The target was the thiol reductase thioredoxin from Bacteroidota: MTEVPDSKTIVTPEMVKEYPAAMLYFYNDSCAPCVALKPKIYNLVEQAFPEVEQFYYNAVKNQRLSADYGVYSSPVFIFFFDGKEVFRGNNYVSLDELKQRIGRLYDIMFS

The starting minibinder was: SPERRRRLMRAFRSTTRNMLAARGRYLRKAGDGSVPPDEVPFAYDEWLLLEGKAMKLLAALQQ

This is the structural model for those sequences.
């Protein structure tokens, strides 16, 4: 299976405002729920929300960035539309609910 | 072009209608203490994004 690589660009809270739509995913390597959730989130966003720019960060290697977004556990993913945080979740997310809620905002932005 | 302007005006009217509907949903949910806590901010975000889209369409019409 193709592994989703960590992002080269460090997207700070100030920089995230430059993206019409973005998703940040914070994980660590010793986190089995992170490993299980990561490919599901990647595939959901790639297939349903191709205009959303995806960023993946190892939180252990990016502790300041994680703290800047208020991320103190793993996994955490955060969606931004027009620079506004509109949703954050973890491994207990209902993927169907996520798709419906993000899909509504996505359609506003991109249809 | 007249074609472009007609398309933008139609989109502006549709977006404005949708924005006012989203505002109504937000106001009803904000006034209802029994809704789940995250529904009110989500409804506000819908309204905000539609307002932004309408403003962009209006700006395009003024060119």
């Amino acid at each position: 299976m193709t592994e989703v690589p960590d992002s080269k660009t460090i997207v700070t809270p100030e920089m995230v405002k430059e993206y019409p739509a973005a998703m940040l995913y914070f994980y660590n390597d010793s986190c089995a729920p992170c490993v299980a959730l990561k490919p599901k989130i990647y595939n959901l966003v790639e297939q349903a929300f191709p205009e959303v720019e995806q960023f993946y960060y190892n939180a252990v290697k990016n502790q300041r960035l994680s703290a800047d977004y208020g991320v103190y556990s793993s996994p955490v993913f955060i969606f931004f539309f027009d620079g506004k945080e509109v949703f954050r979740g973890n491994n207990y997310v209902s993927l169907d609910e996520l798709k419906q809620r993000i899909g509504r905002l996505y359609d506003i932005m991109f249809s | 072009s007249p074609e472009r302007r007609r398309r933008l005006m139609r989109a502006f009217r549709s977006t404005t209608r949708n924005m006012l509907a989203a505002r109504g949903r937000y106001l009803r949910k904000a006034g209802d203490g029994s809704v789940p806590p995250d529904e009110v901010p989500f409804a506000y975000d819908e309204w905000l994004l539609l307002e932004g889209k309408a403003m962009k369409l209006l700006a395009a019409l003024q060119q």

Nothing was measured in a laboratory: the structures were computed, and each effect was judged from the predicted interface.

## Trial 1: K56R

Applied to the starting binder, K56R was predicted to be beneficial for binding the target. K56, on the binder's second helix, had formed a salt bridge with D82 in a target loop, and arginine kept that pairing. Its longer reach and broader charged group may have suited the aspartate better. This variant became the working design.

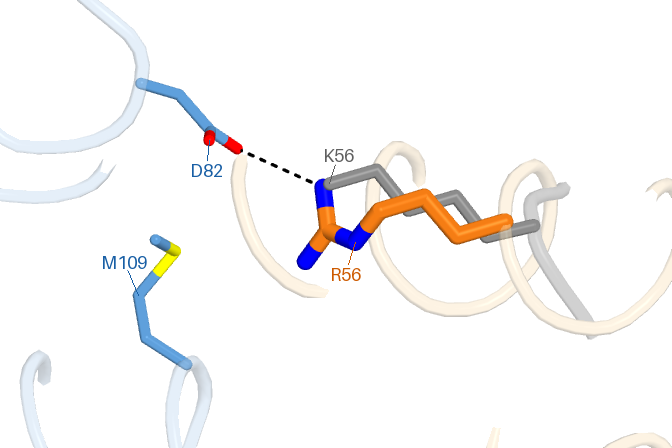
K56R with target D82 and M109, showing the old side chain in gray, the new one in orange and the target's residues in blue. The close-ups each come from a single predicted structure, whose polar contacts are dashed; the text counts only contacts that most of the models share.

## Trial 2: Y44W+K53L

In the prediction, Y44W+K53L left the binder holding the target far less tightly. On the second helix, Y44 had only grazed target K84, while K53 had hydrogen-bonded to the backbone of target I108 and S111. A leucine side chain cannot make those bonds, although the bulky tryptophan may also have contributed. The variant could not be placed reliably, and both mutations were dropped.

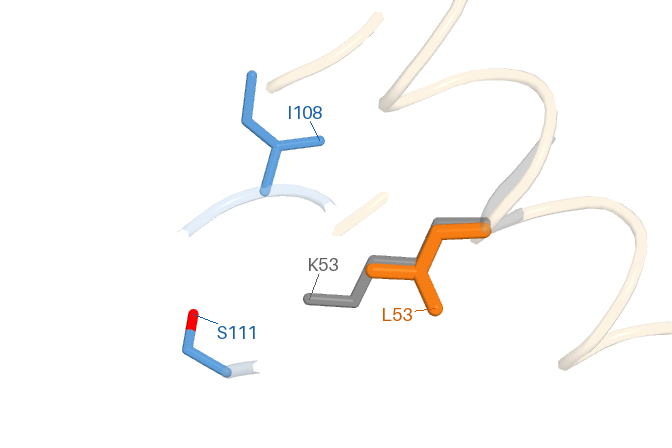
K53L with target I108 and S111, overlaid on the earlier design's pose.

## Trial 3: D38A+R56K

Carrying D38A+R56K, the binder was expected to bind worse than the working design. Alanine removed the charge with which D38 had paired with R101 on a target helix, and R56K undid the first trial's gain beside target D82. The reversal probably explained at least part of the loss, but the new pose was uncertain and alanine's share unknown. Neither mutation was kept.

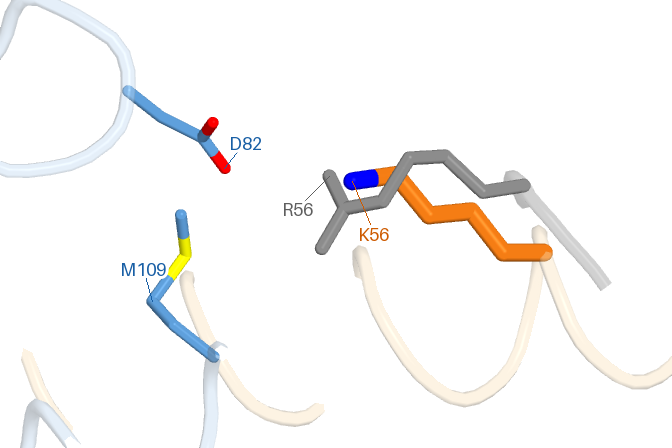
R56K beside target D82 and M109.

## Trial 4: D45N+E46Y

The computed outcome of D45N+E46Y was a loss of binding to the target. Binder D45 had formed a salt bridge with K84 and rested on V86, both in a target strand. Binder E46 had paired with target R104 and lain against both it and I108. No dependable pose emerged, but removing both negative charges plausibly cost those salt bridges. The pair was discarded.

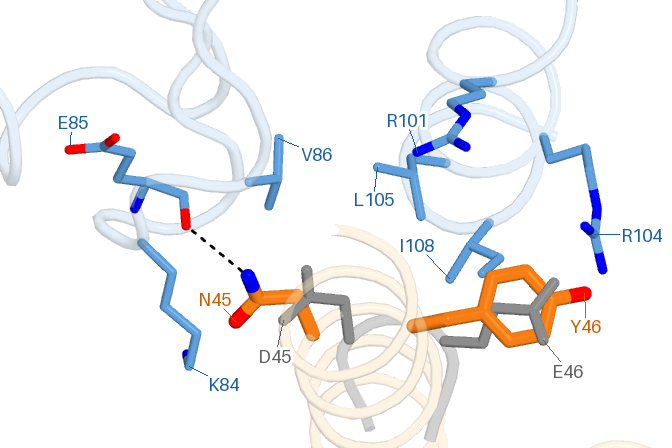
D45N+E46Y among target K84, E85, V86, R101, R104, L105 and I108.

## Trial 5: E46I+L49Y

Applied to the working design, E46I+L49Y was predicted to be highly detrimental to binding. L49, midway along the second helix, had nestled against target F81, D82, L105 and M109, a largely hydrophobic patch. Tyrosine may have been too large or polar there, while isoleucine gave up the charge facing target R104. With the binder's placement unresolved, neither explanation could be preferred, and the working design stood.

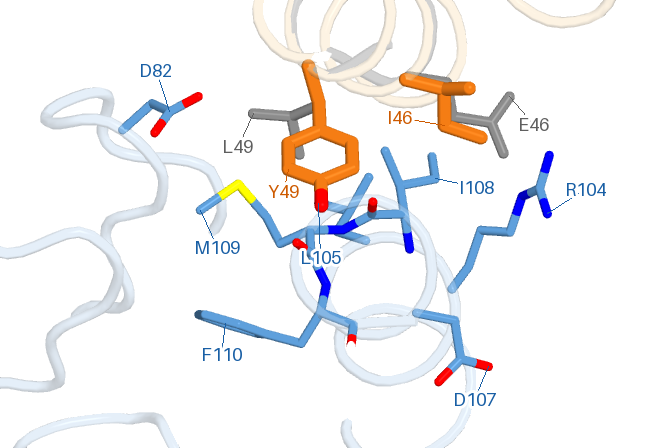
E46I+L49Y superimposed on the earlier design's pose, with target D82, R104, L105, D107, I108, M109 and F110.

## Trial 6: E46H

As modelled, E46H left the binder binding the target much less tightly. This single mutation showed that position 46 mattered by itself. Histidine is shorter than glutamate and carries no negative charge, so it probably could not replace the salt bridge to target R104. Its own contacts remained uncertain, and E46 was retained.

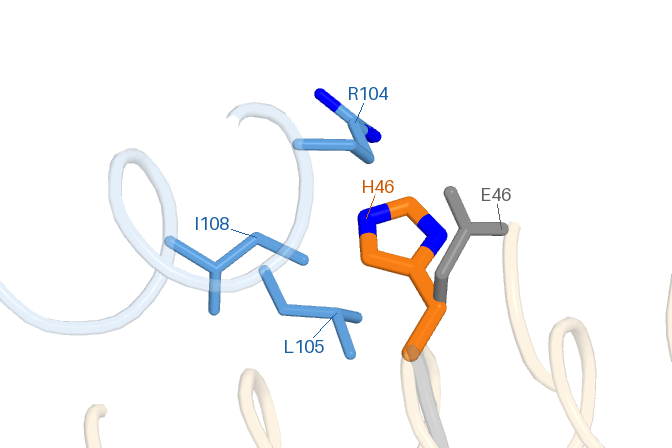
E46H laid onto the earlier design's pose, with target R104, L105 and I108.

## Trial 7: F42E+L48E

With F42E+L48E, the binder was predicted to bind worse than the working design. The ring of binder F42 had lain across R101, R104 and L105 on the target helix, and binder L48 had leaned on target K84. Arginine and lysine have hydrocarbon stems that can support nonpolar packing, and the nearby positive charges apparently did not make glutamates an adequate substitute. The variant had no trustworthy pose and was set aside.

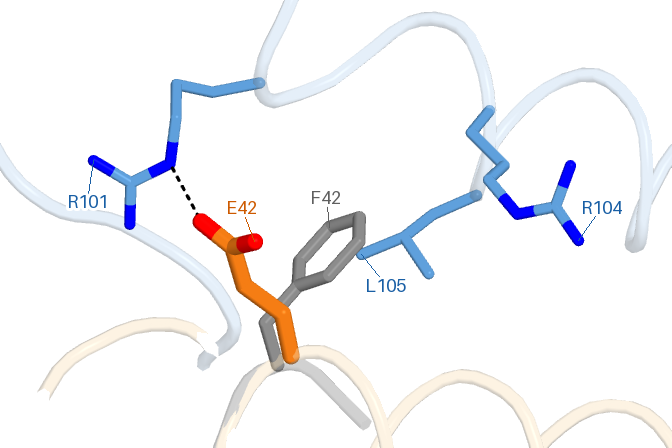
F42E with target R101, R104 and L105.

## Trial 8: L49M

The predicted outcome of L49M was a large loss of binding. Methionine is hydrophobic and close to leucine in size, but it is unbranched and more flexible. The patch around target F81, L105 and M109 therefore seemed to favor leucine's particular shape, although the variant's structure was too uncertain to show this. L49 stayed.

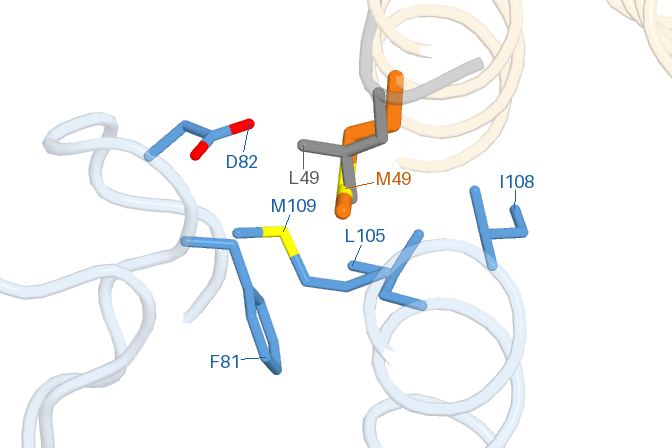
L49M amid target F81, D82, L105, I108 and M109.

## Trial 9: E46K

Introduced into this binder, E46K was predicted to be strongly detrimental to binding. Lysine put a positive charge where glutamate had paired with target R104. Repulsion was possible, but histidine had also fared badly, so losing the glutamate may have been enough. No reliable bound arrangement was found, and the mutation was rejected.

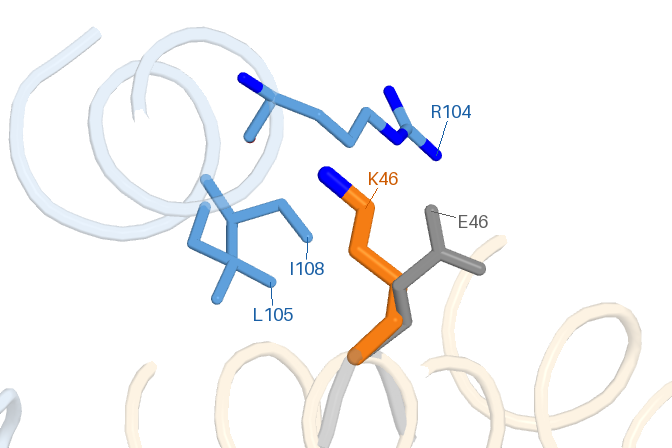
E46K with target R104, L105 and I108, placed on the earlier design's pose.

## Trial 10: R56M

By prediction, R56M left the binder gripping the target far less tightly. Methionine kept a long side chain but lacked the charge for a salt bridge with target D82. Although its contacts could not be established, the order of arginine, then lysine, then methionine suggested that this position needed a positive charge. R56 was kept.

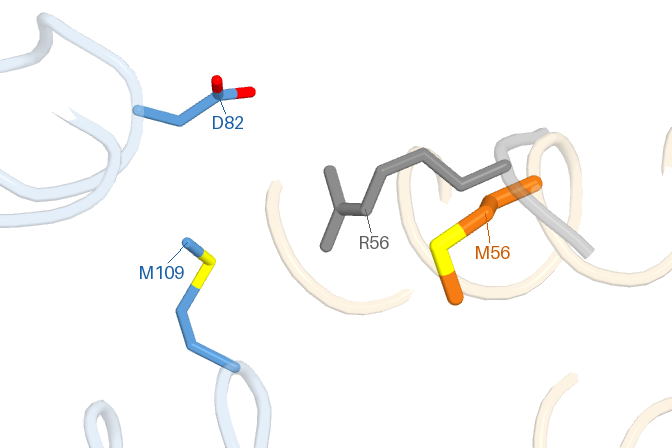
R56M near target D82 and M109.

## Trial 11: L49F+L50I

Carrying L49F+L50I, the binder was computed to bind much worse than the working design. Both positions stayed hydrophobic but changed shape. Phenylalanine brought a rigid ring to the site facing target F81, and isoleucine moved the branch point of a side chain that had touched target I108. Either could have disturbed the fit, and the doubtful pose did not distinguish them. Neither went forward.

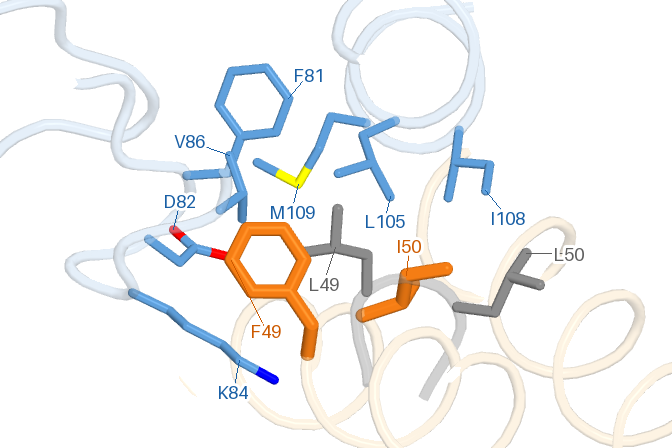
L49F+L50I with target F81, D82, K84, V86, L105, I108 and M109.

## Trial 12: L49V

The modelled outcome of L49V was a steep loss of binding. Valine is shorter than leucine and less favorable in a helix, so it may have failed to span target F81, L105 and M109. No firm pose was available to check this, but together with L49M it suggested that hydrophobicity alone was insufficient here. The working design was unchanged.

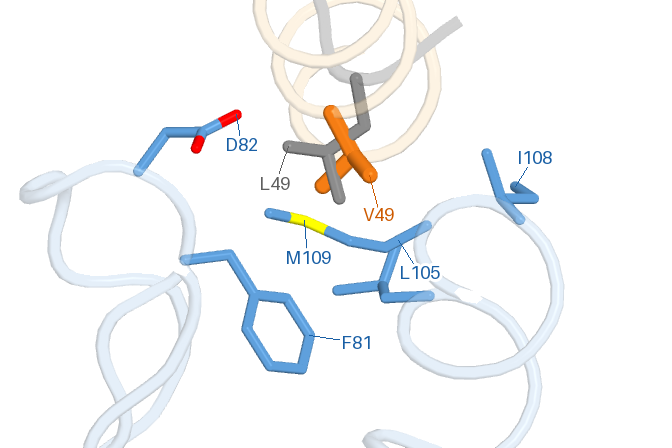
L49V with target F81, D82, L105, I108 and M109.

## Trial 13: E46D+L50G

Applied to this binder, E46D+L50G was expected to be severely detrimental to binding. Aspartate preserved the charge facing target R104 but shortened its reach. Glycine removed the side chain that had met target I108 and may also have loosened the helix. The variant's placement was unclear and the two effects could not be separated, so tolerance for aspartate remained an open question. Both were dropped.

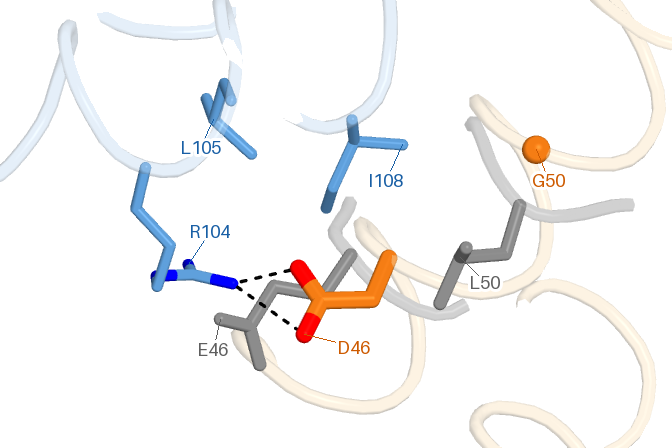
E46D+L50G beside target R104, L105 and I108.

## Trial 14: L50Y

In the prediction, L50Y left the binder binding the target more tightly. Tyrosine lay against target I108 as leucine had, and the neighboring binder residue L49 now reached I108 too. The broad ring may have covered this hydrophobic side chain more fully and helped the helices settle together. L50Y joined K56R in the working design.

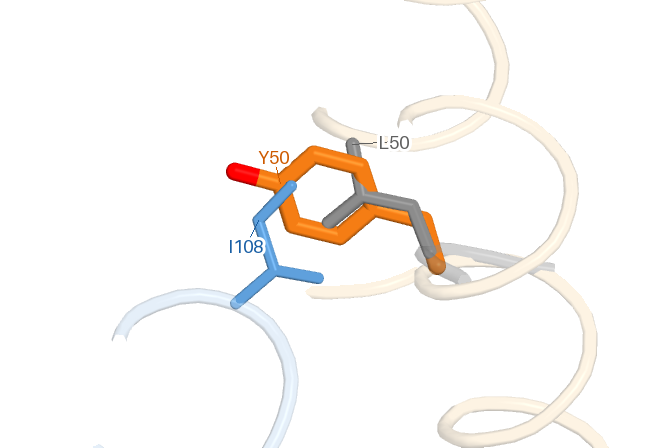
L50Y with target I108.

## Trial 15: P41R+L48I

Bearing P41R+L48I, the binder was predicted to bind better than the working design. P41 had made no consistent contact, whereas arginine hydrogen-bonded to the backbone of E85 in the target strand. Binder I48 preserved leucine's contact with target K84, and binder L49 lost its recent contact with target I108. The new hydrogen bond, or the removal of a proline from the helix, could have helped, but neither mutation was tested alone. Both were carried forward.

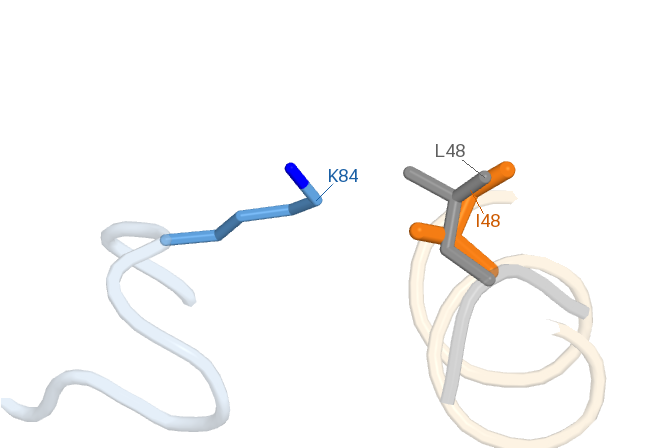
L48I next to target K84.

## Trial 16: L49M

The computed outcome of L49M, now made in the updated working design, was again a large loss of binding. Leucine had still been seated against target F81, D82, L105 and M109, and the methionine variant again lacked a credible pose. Gains elsewhere had apparently not relaxed the preference for leucine's shape, and L49 remained.

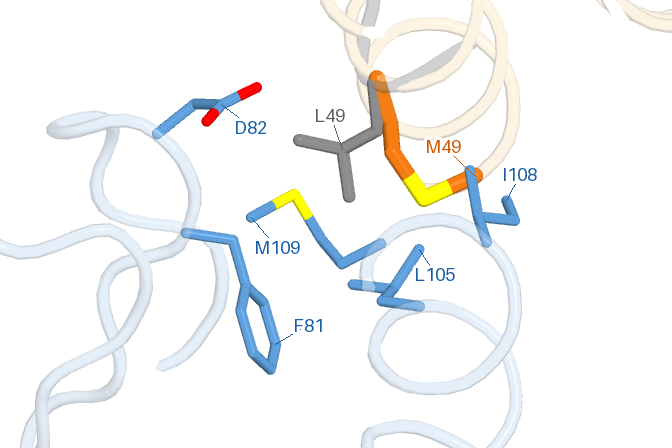
L49M overlaid on the earlier design's pose, with target F81, D82, L105, I108 and M109.

## Trial 17: F42I+E46Y

Added to the working design, F42I+E46Y was predicted to be very detrimental to binding. Isoleucine removed the flat ring that had covered target R101, R104 and L105, and tyrosine removed the charge paired with R104. That target arginine may thus have lost packing and a salt bridge at once, though the new contacts could not be trusted. The pair was not adopted.

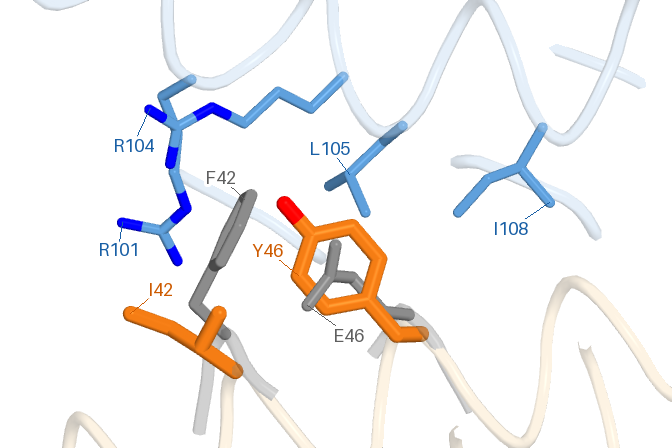
F42I+E46Y with target R101, R104, L105 and I108.

## Trial 18: E39D+D45L

As modelled, E39D+D45L left the binder holding the target more tightly. E39 had had no stable partner on the target, but D39 formed a salt bridge with target R101, while binder D38 lost its own bridge to that residue. By this stage binder D45 no longer paired with target K84 and only rested on V86, a contact that leucine kept. A nonpolar side chain plausibly suited that valine better, although the gain could not be assigned to either mutation. Both were kept.

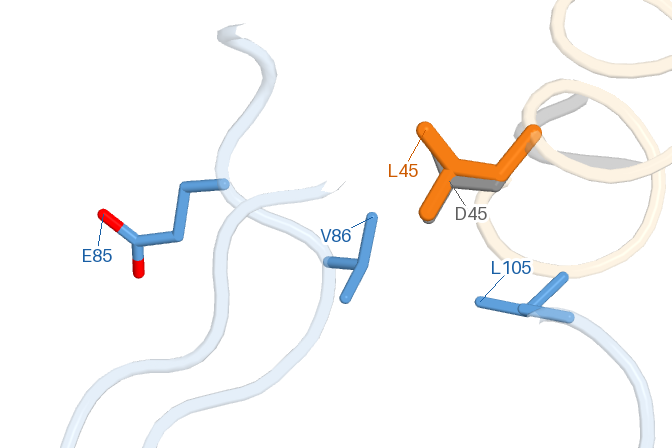
D45L with target E85, V86 and L105.

## The resulting design

The best design overall carried E39D+P41R+D45L+L48I+L50Y+K56R. It was predicted to bind far better than the starting binder, and its interface was modelled with confidence.

Its sequence was: SPERRRRLMRAFRSTTRNMLAARGRYLRKAGDGSVPPDDVRFAYLEWILYEGKAMRLLAALQQ

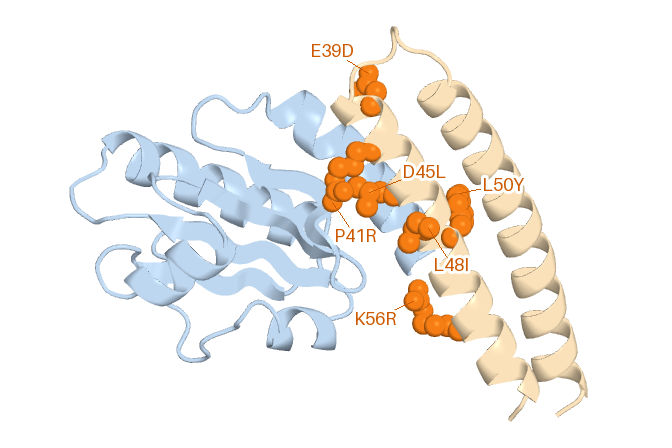
The whole final complex, with the target in pale blue, the binder in pale orange and the side chains that differ from the start as orange spheres.

## What the predictions favored

The predictions favored a binder that met this target through its second helix, with a hydrophobic center and polar contacts around it. At the center, position 49 called for leucine against target F81, L105 and M109. Aromatic side chains suited the target helix: binder F42 lay across R101, R104 and L105, while binder Y50 covered I108 and, in the final model, also hydrogen-bonded to R104. Binder L45 and I48 supplied nonpolar contacts to target V86 and K84, although each arrived with another mutation.

Around that center, the preferred charges complemented the target's: glutamate at binder position 46 for R104, an aspartate at 38 or 39 for R101, and arginine at 56 for D82. Binder R41 and K53 provided long hydrogen-bond donors for the target backbone, the first at E85 and the second at I108 and S111.

The clearest changes to avoid, because single mutations isolated them, were methionine or valine at 49, histidine or lysine at 46, and methionine at 56. Replacing F42 or K53, or putting isoleucine or glycine at 50, also accompanied weaker predicted binding, but only in pairs, so those warnings were less certain.